Engineer: The target is an NlpC/P60 domain-containing protein from Sphingomonadaceae.

Target sequence: MSNIVERARAMIGVPFRLHGRSGSGLDCVGLAAVALGRDGASDVPCAYGLRSGDVARAEGWLRAAGLRPVTVARPGDLALVRPGPLQLHLMIGTGTGFVHAHAGLGRVVEMPGVSPWPVLGWWRA

Starting binder: MRRFRIHLFENYGLSAEDARYILSMSPEEYVREKEELGIDILSPEEYRRAKRDAREYLRERGKDPDDYIVVPAGEGESEDEVVFHIIKLKKRR

Predicted complex (target, then binder):
Amino acid sequence: MSNIVERARAMIGVPFRLHGRSGSGLDCVGLAAVALGRDGASDVPCAYGLRSGDVARAEGWLRAAGLRPVTVARPGDLALVRPGPLQLHLMIGTGTGFVHAHAGLGRVVEMPGVSPWPVLGWWRA
Amino acid sequence: MRRFRIHLFENYGLSAEDARYILSMSPEEYVREKEELGIDILSPEEYRRAKRDAREYLRERGKDPDDYIVVPAGEGESEDEVVFHIIKLKKRR
Repeated sequence: MSNIVERARAMIGVPFRLHGRSGSGLDCVGLAAVALGRDGASDVPCAYGLRSGDVARAEGWLRAAGLRPVTVARPGDLALVRPGPLQLHLMIGTGTGFVHAHAGLGRVVEMPGVSPWPVLGWWRA
Repeated sequence: MRRFRIHLFENYGLSAEDARYILSMSPEEYVREKEELGIDILSPEEYRRAKRDAREYLRERGKDPDDYIVVPAGEGESEDEVVFHIIKLKKRR
């Protein structure tokens, strides 16, 4: 069902690049765009707002990208998470874990299990 | 000095080859690369301390620290806390 999960998994190993929007480099916003089947165009939320920690702004951008909030997660939903007080992050839920652009590891990875960070909400295309 | 919060991942599939790239960098090189990418969450001294703490954490649990990689993963619940991921390396075969 979720082409989103398949597209996200196809990006595993792609280098992390802040503001990266292609298969040669992705940040969490760029990975979300690729997973959603969108080009790196301007309809994807800007990662800039995610570093401010401003949840209302990040949610505004998710809505502008055509996503809607959901209360029960399914594979292919995006998790908006808070790694720190001034940081937000996006991950693609797979049902068994998350695909995300991991800045510390420097590449797109899939991490099994529960989110290591508080999940602020789930968003569905 | 900030507190470190550790998350251990036993089932993660990071290859030893990919980990070798990260492991080949000094703490200074690692931090500089992350700063150039716009990721500025720790000092080299903090990273050294985190690596030492992670090795002790693993040994206390009967694990070989050489089977794992330690990377920063963001701030914790406050700006006084840094989260580190300890990730088990995938076997070469």

All structures here are computed, so every effect on binding is a prediction rather than a measurement.

The first variant puts serine in place of the binder's Tyr12 and asparagine in place of His85. On the target, Tyr12 touches Leu105, Val109, Glu110 and Met111, while His85 hydrogen-bonds to His102 and rests against Pro116 and Trp117. Does this weaken or strengthen the grip?

Analyst: It weakens the predicted grip greatly, and no reliable binding pose emerges. The smaller side chains probably cannot cover the surface the rings did, though neither mutation can be blamed alone.

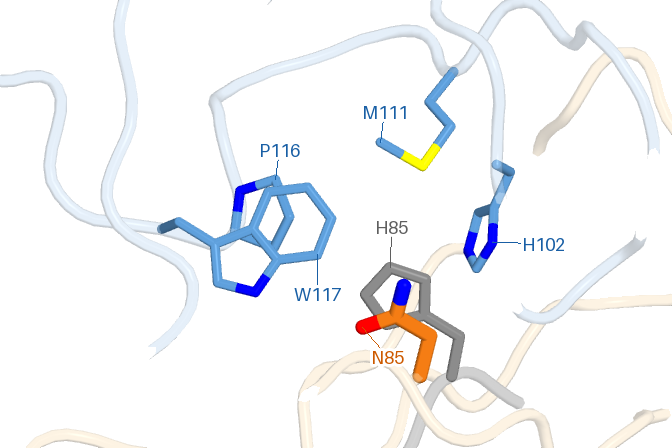
Asparagine in place of His85 near target His102, Pro116 and Trp117, with the old side chain gray, the new orange and target residues blue. In every panel, a dashed line is a polar contact in that particular model; the description keeps to bonds found in a majority of the models.

Engineer: Predict the consequence of valine in place of Glu75, a loop residue lying against target Pro85.

Analyst: Probably weaker engagement. The binder's placement becomes uncertain, so contacts offer no explanation. Valine branches close to the backbone, which may suit this loop poorly.

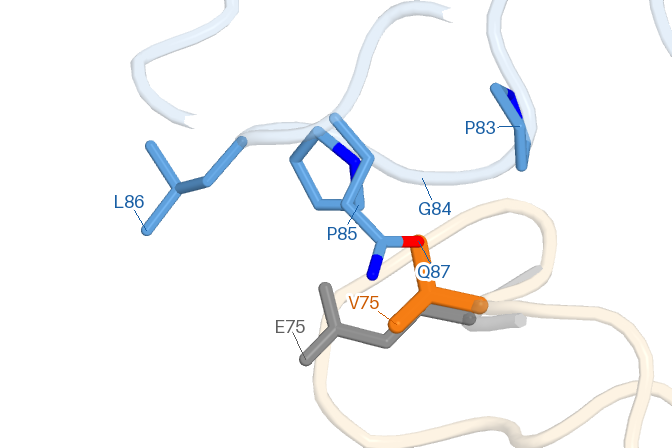
Valine in place of Glu75, overlaid on the earlier pose beside target Pro83 through Gln87.

Engineer: Next come isoleucine in place of Leu37, which grazes target Phe16 and Leu18, and valine in place of Ile39, which contacts target Phe16 and Ala103. Does it bind more or less avidly?

Analyst: More avidly, by prediction, and this becomes the baseline. Ile37 settles against Phe16, while Val39 keeps both partners. The pair may fit that aromatic ring better, but their contributions are not separated.

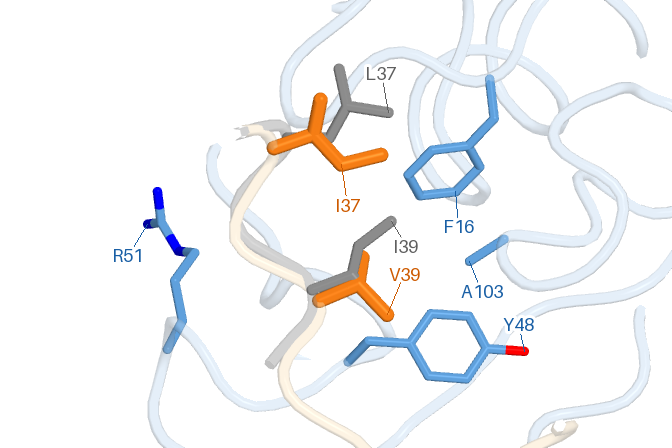
Isoleucine in place of Leu37 and valine in place of Ile39, near target Phe16 and Ala103.

Engineer: What happens to the grip with glutamate in place of Asp18 and methionine in place of Lys34? Asp18 forms a salt bridge with target Arg107; Lys34 hydrogen-bonds to the target's Ala103 backbone and touches Gly104.

Analyst: The predicted grip is essentially unchanged, so the baseline stays. Glu18 trades the salt bridge for a backbone hydrogen bond to Arg107, and Met34 loses lysine's bond. A new contact between binder Phe9 and target Pro112 may help offset the losses.

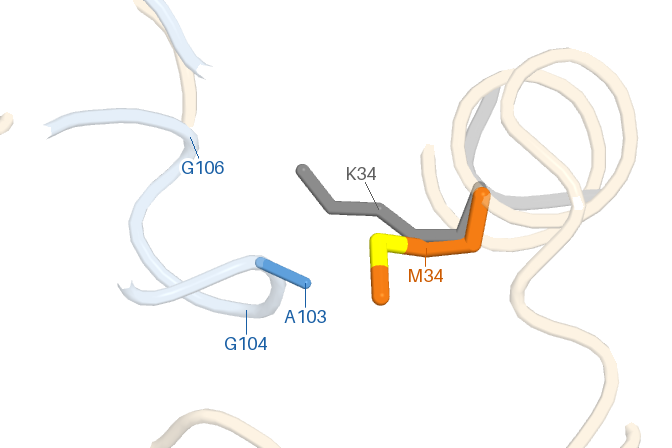
Methionine in place of Lys34, near target Ala103 and Gly104.

Engineer: What follows for engagement from valine in place of Tyr12 and leucine in place of Glu75? Tyr12 now touches target Val109 and Glu110; Glu75 meets target Pro85 and bonds backbone to backbone with Gly84.

Analyst: Probably no change in modelled engagement, and neither is kept. Val12 touches target Met111 instead. Leu75 retains the Gly84 bond and adds a backbone hydrogen bond to target Gln87, suggesting that this position needs no charge.

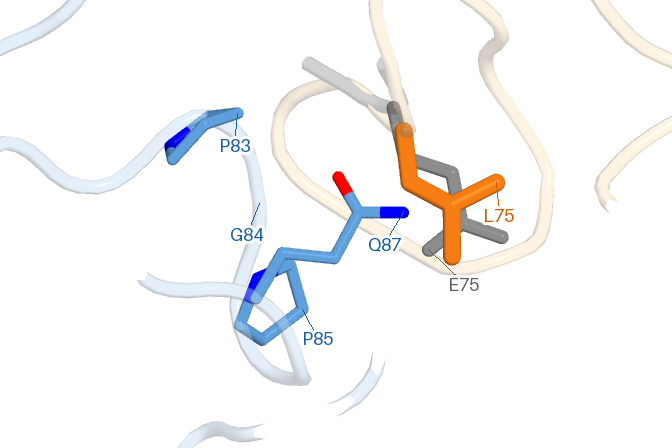
Leucine in place of Glu75, near target Gly84, Pro85 and Gln87.

Engineer: With glycine in place of Ala73, whose backbone hydrogen-bonds to target Trp117, is binding more or less avid?

Analyst: Less avid, the prediction suggests. That bond survives, though binder His85 loses contact with target Pro116. Glycine's flexibility may loosen the strand it sits in.

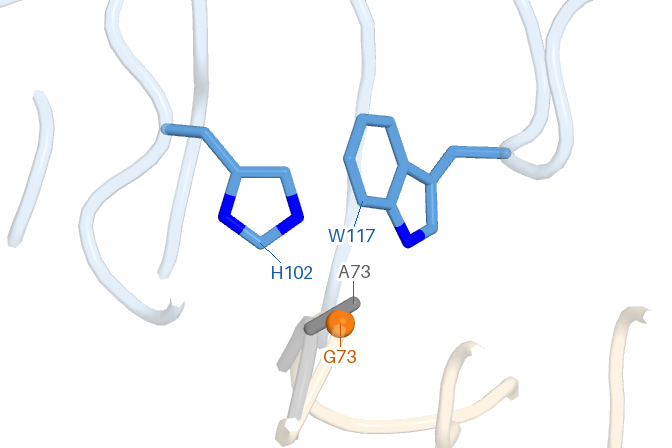
Glycine in place of Ala73, near target His102 and Trp117.

Engineer: Does tyrosine in place of His85, the strand residue meeting target His102, Pro116 and Trp117, weaken or strengthen the grip?

Analyst: It sharply weakens the predicted grip, leaving no dependable pose. Tyrosine is longer and lacks histidine's ring nitrogens, so it probably cannot make the His102 hydrogen bond in the same space.

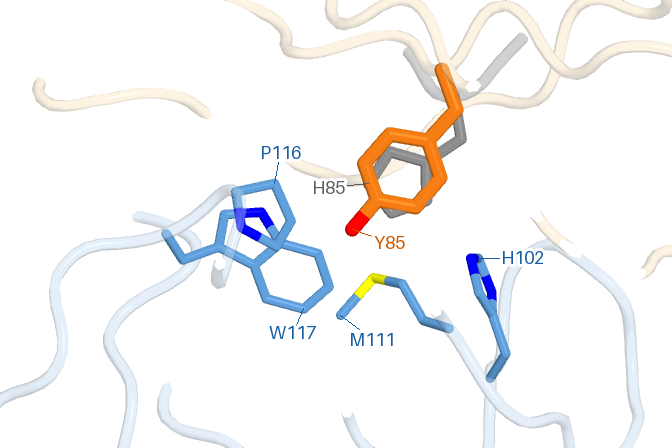
Tyrosine in place of His85, near target His102, Pro116 and Trp117.

Engineer: Predict the effect of tyrosine in place of Ala73, with its backbone bond to target Trp117.

Analyst: Probably weaker engagement. The ring contacts target Pro83, His89, His102 and Trp117 and hydrogen-bonds to His89. However, binder Lys34 loses its bond to target Ala103, and binder His85 leaves target Pro116. Accommodating the ring may shift the rest of the interface.

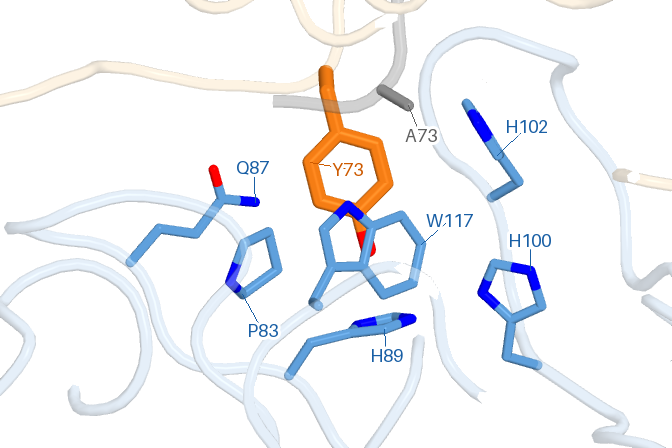
Tyrosine in place of Ala73, among target Pro83, His89, His102 and Trp117.

Engineer: And tyrosine in place of Gly74, which only brushes target Pro83 and Gln87: more or less avid binding?

Analyst: Far less avid, as computed, with no convincing bound arrangement. This strand position may lack room for a ring, or need a backbone shape that favors glycine.

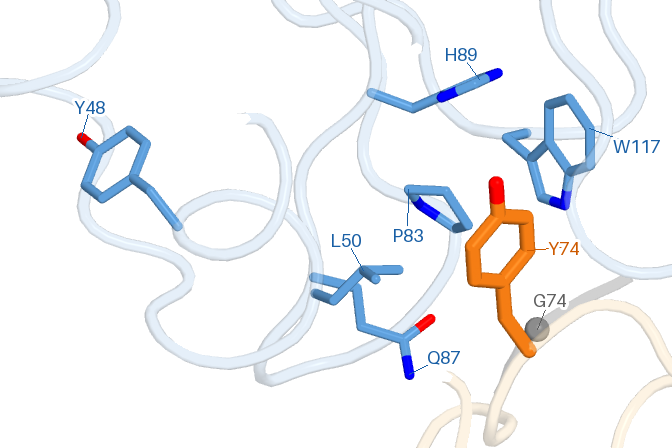
Tyrosine in place of Gly74, near target Pro83, Gln87 and His89.

Engineer: How does the grip respond to isoleucine in place of His7, which touches target Pro116, plus tyrosine in place of His85, the partner of target His102, Pro116 and Trp117?

Analyst: It is predicted to weaken greatly, and the pose is unresolved. Tyr85 alone has a similar effect, so this says little about Ile7.

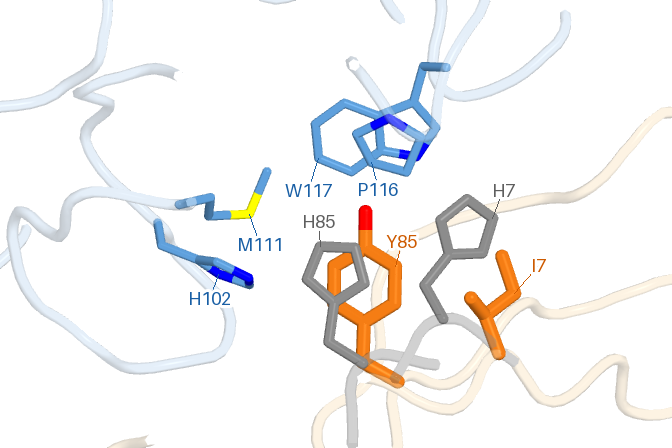
Isoleucine in place of His7 and tyrosine in place of His85, near target His102 and Pro116.

Engineer: What do you expect from serine in place of Val71 and isoleucine in place of Pro72? Val71 lies against target Gly104 and Leu105; Pro72 skims target His102 and Gly104.

Analyst: Much weaker engagement is expected. The binder cannot be placed with confidence. Serine may give up a nonpolar contact, and losing proline may relax a useful backbone constraint; either could matter.

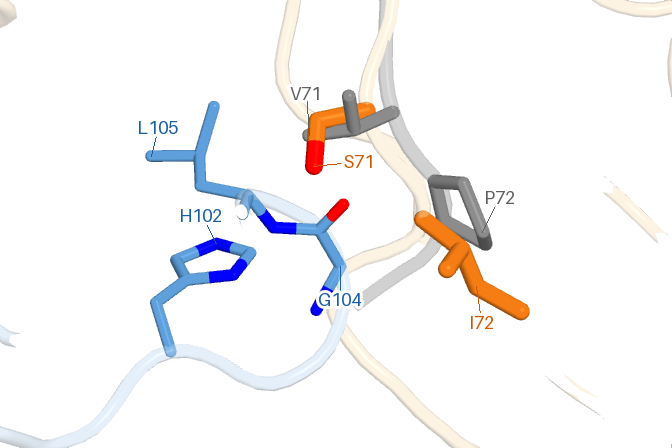
Serine in place of Val71 and isoleucine in place of Pro72, overlaid on the earlier pose near target His102, Gly104 and Leu105.

Engineer: Take serine in place of Gly76, which grazes target Pro83, Gly84 and Pro85, and aspartate in place of Val83, which grazes target Trp117. More or less avid?

Analyst: Less avid, in the prediction. Ser76 gains a backbone hydrogen bond to target Gln87, but Asp83 makes only glancing contacts, and binder Val71 loses target Gly104, among other losses. Aspartate may be a poor substitute in a strand, though serine could also contribute.

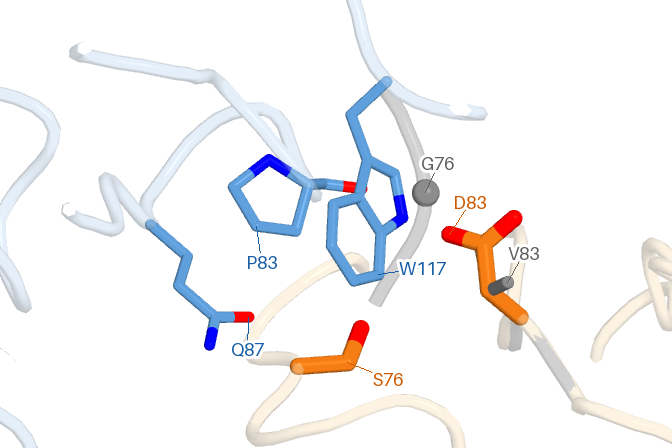
Serine in place of Gly76 and aspartate in place of Val83 near target Pro83, Gln87 and Trp117, with the old binder overlaid on the new pose.

Engineer: Does asparagine in place of Ala73, backbone-bonded to target Trp117, tighten or loosen the grip?

Analyst: It loosens the modelled grip severely, and no trustworthy pose remains. With glycine and tyrosine also faring worse, alanine seems to balance small size with backbone stiffness.

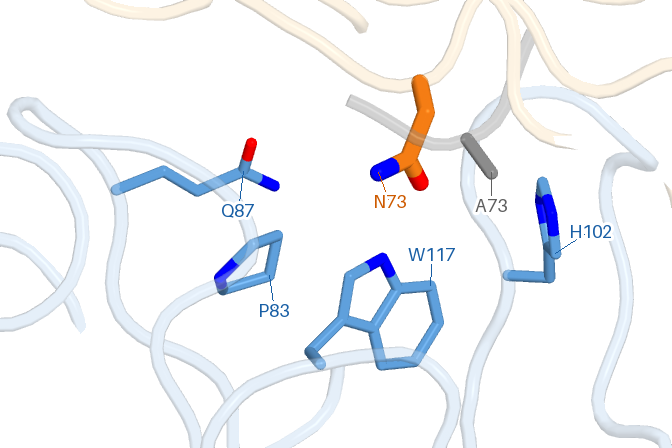
Asparagine in place of Ala73, near target His102 and Trp117.

Engineer: Predict the consequence of alanine in place of Asp18, the helix residue salt-bridged to target Arg107.

Analyst: Probably stronger engagement, making this the baseline. Ala18 still touches Arg107, and binder Glu17 takes over the salt bridge. Binder Phe9 reaches target Pro112, and binder Gly76 bonds backbone to backbone with target Pro83, although some other contacts lapse. The small, helix-friendly residue may let the binder seat better.

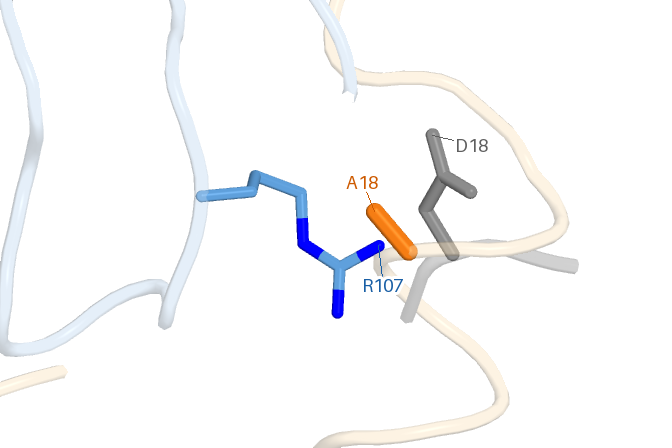
Alanine in place of Asp18, beside target Arg107.

Engineer: Now phenylalanine in place of Tyr12, currently against target Leu105, Val109, Met111 and Pro112, and valine in place of Ala16, which has no consistent target contact. Does it bind more or less avidly?

Analyst: More avidly, the modelling suggests, and both join the baseline. Phe12 keeps those partners, while Val16 still makes no steady contact. Binder His85 regains target Pro116, and Glu17's salt bridge disappears. Dropping the hydroxyl may suit this nonpolar patch, but an indirect effect of Val16 is possible.

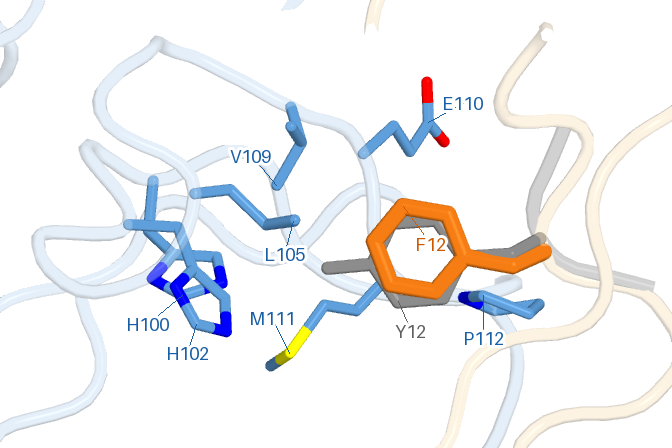
Phenylalanine in place of Tyr12, near target Leu105, Val109, Met111 and Pro112.

Engineer: Does glutamine in place of Glu75 weaken or strengthen the grip? Glu75 now touches target Gln87 and shares a backbone hydrogen bond with target Pro83.

Analyst: Neither; the predicted grip is about the same, and the baseline stands. Gln75 keeps the Pro83 bond, touches target Pro85 and makes a backbone hydrogen bond to Gln87. Again the charge appears dispensable.

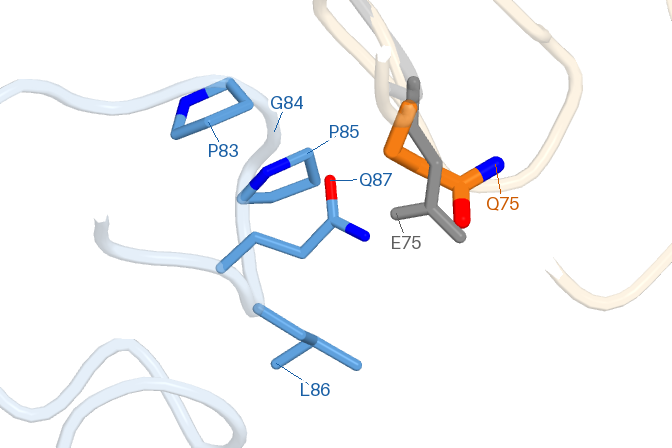
Glutamine in place of Glu75, beside target Pro83 through Gln87.

Engineer: Predict engagement with methionine in place of Ala18, which touches target Arg107, and leucine in place of Ile37, which rests on target Phe16 and Leu18.

Analyst: Probably weaker. Met18 still contacts Arg107, but Leu37 scarcely reaches its partners. That fits a preference for isoleucine's shape, although methionine's bulk may also cost something.

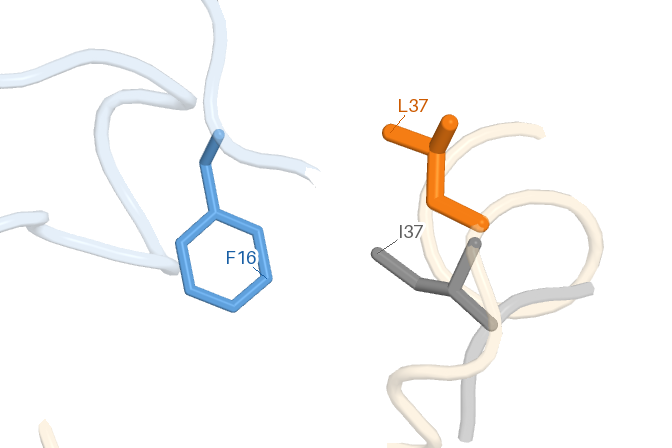
Leucine in place of Ile37 near target Phe16, with the old binder overlaid on the new pose.

Engineer: Consider leucine in place of Asn11, which brushes target Pro112, and histidine in place of Glu79, which brushes target Pro85 and Leu86. Is binding more or less avid?

Analyst: Far less avid, by prediction. Leu11 contacts target Val109 and Met111, and His79 meets Leu86. But binder Phe12 shifts from target Leu105 and Val109 to Glu110, and binder Phe9 loses Pro112. Leucine may compete with those rings for the same patch, though its effect is not isolated.

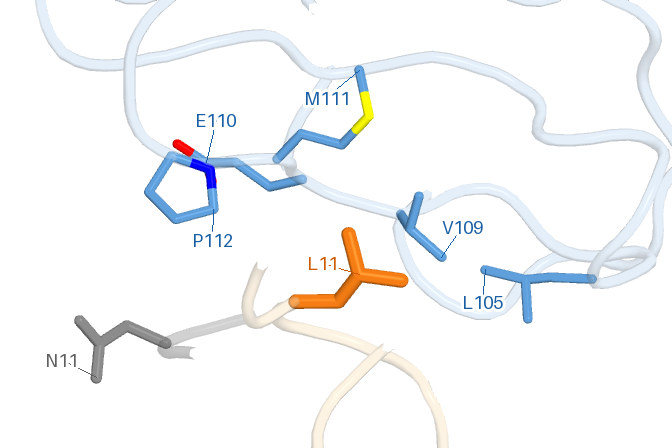
Leucine in place of Asn11 near target Val109 and Met111, with the old binder overlaid on the new pose.

Engineer: Which design is best overall?

Analyst: The baseline carrying Phe12, Val16, Ala18, Ile37 and Val39. It is predicted to bind far better than the start, with a confidently modelled interface.

Final binder: MRRFRIHLFENFGLSVEAARYILSMSPEEYVREKEEIGVDILSPEEYRRAKRDAREYLRERGKDPDDYIVVPAGEGESEDEVVFHIIKLKKRR

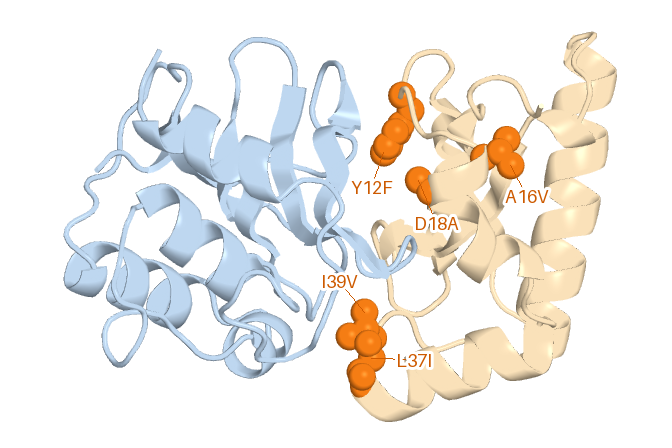
The final complex, with the target pale blue, the binder pale orange and the changed side chains as orange spheres.

Engineer: What does this target want from a binder?

Analyst: The predictions favor nonpolar cover for target Leu105, Val109, Met111, Pro112 and Pro116, supplied by binder Phe9 and Phe12, with Leu14, Ile22, Val71 and Ile87 gathered around Leu105. They also favor branched Ile37 and Val39 against target Phe16, Leu18 and Ala103, and small Ala18 beside target Arg107.

On the polar side, they favor keeping binder His85 against target His102, while Tyr30 and Lys34 hydrogen-bond to the target backbone. Binder positions 73, 75 and 76 bond through their own backbones, with alanine preferred at 73 and glycine at neighboring 74.

They argue against larger side chains at binder positions 73 and 74, tyrosine at 85, valine at 75, and new contacts that come at the expense of the established aromatic packing.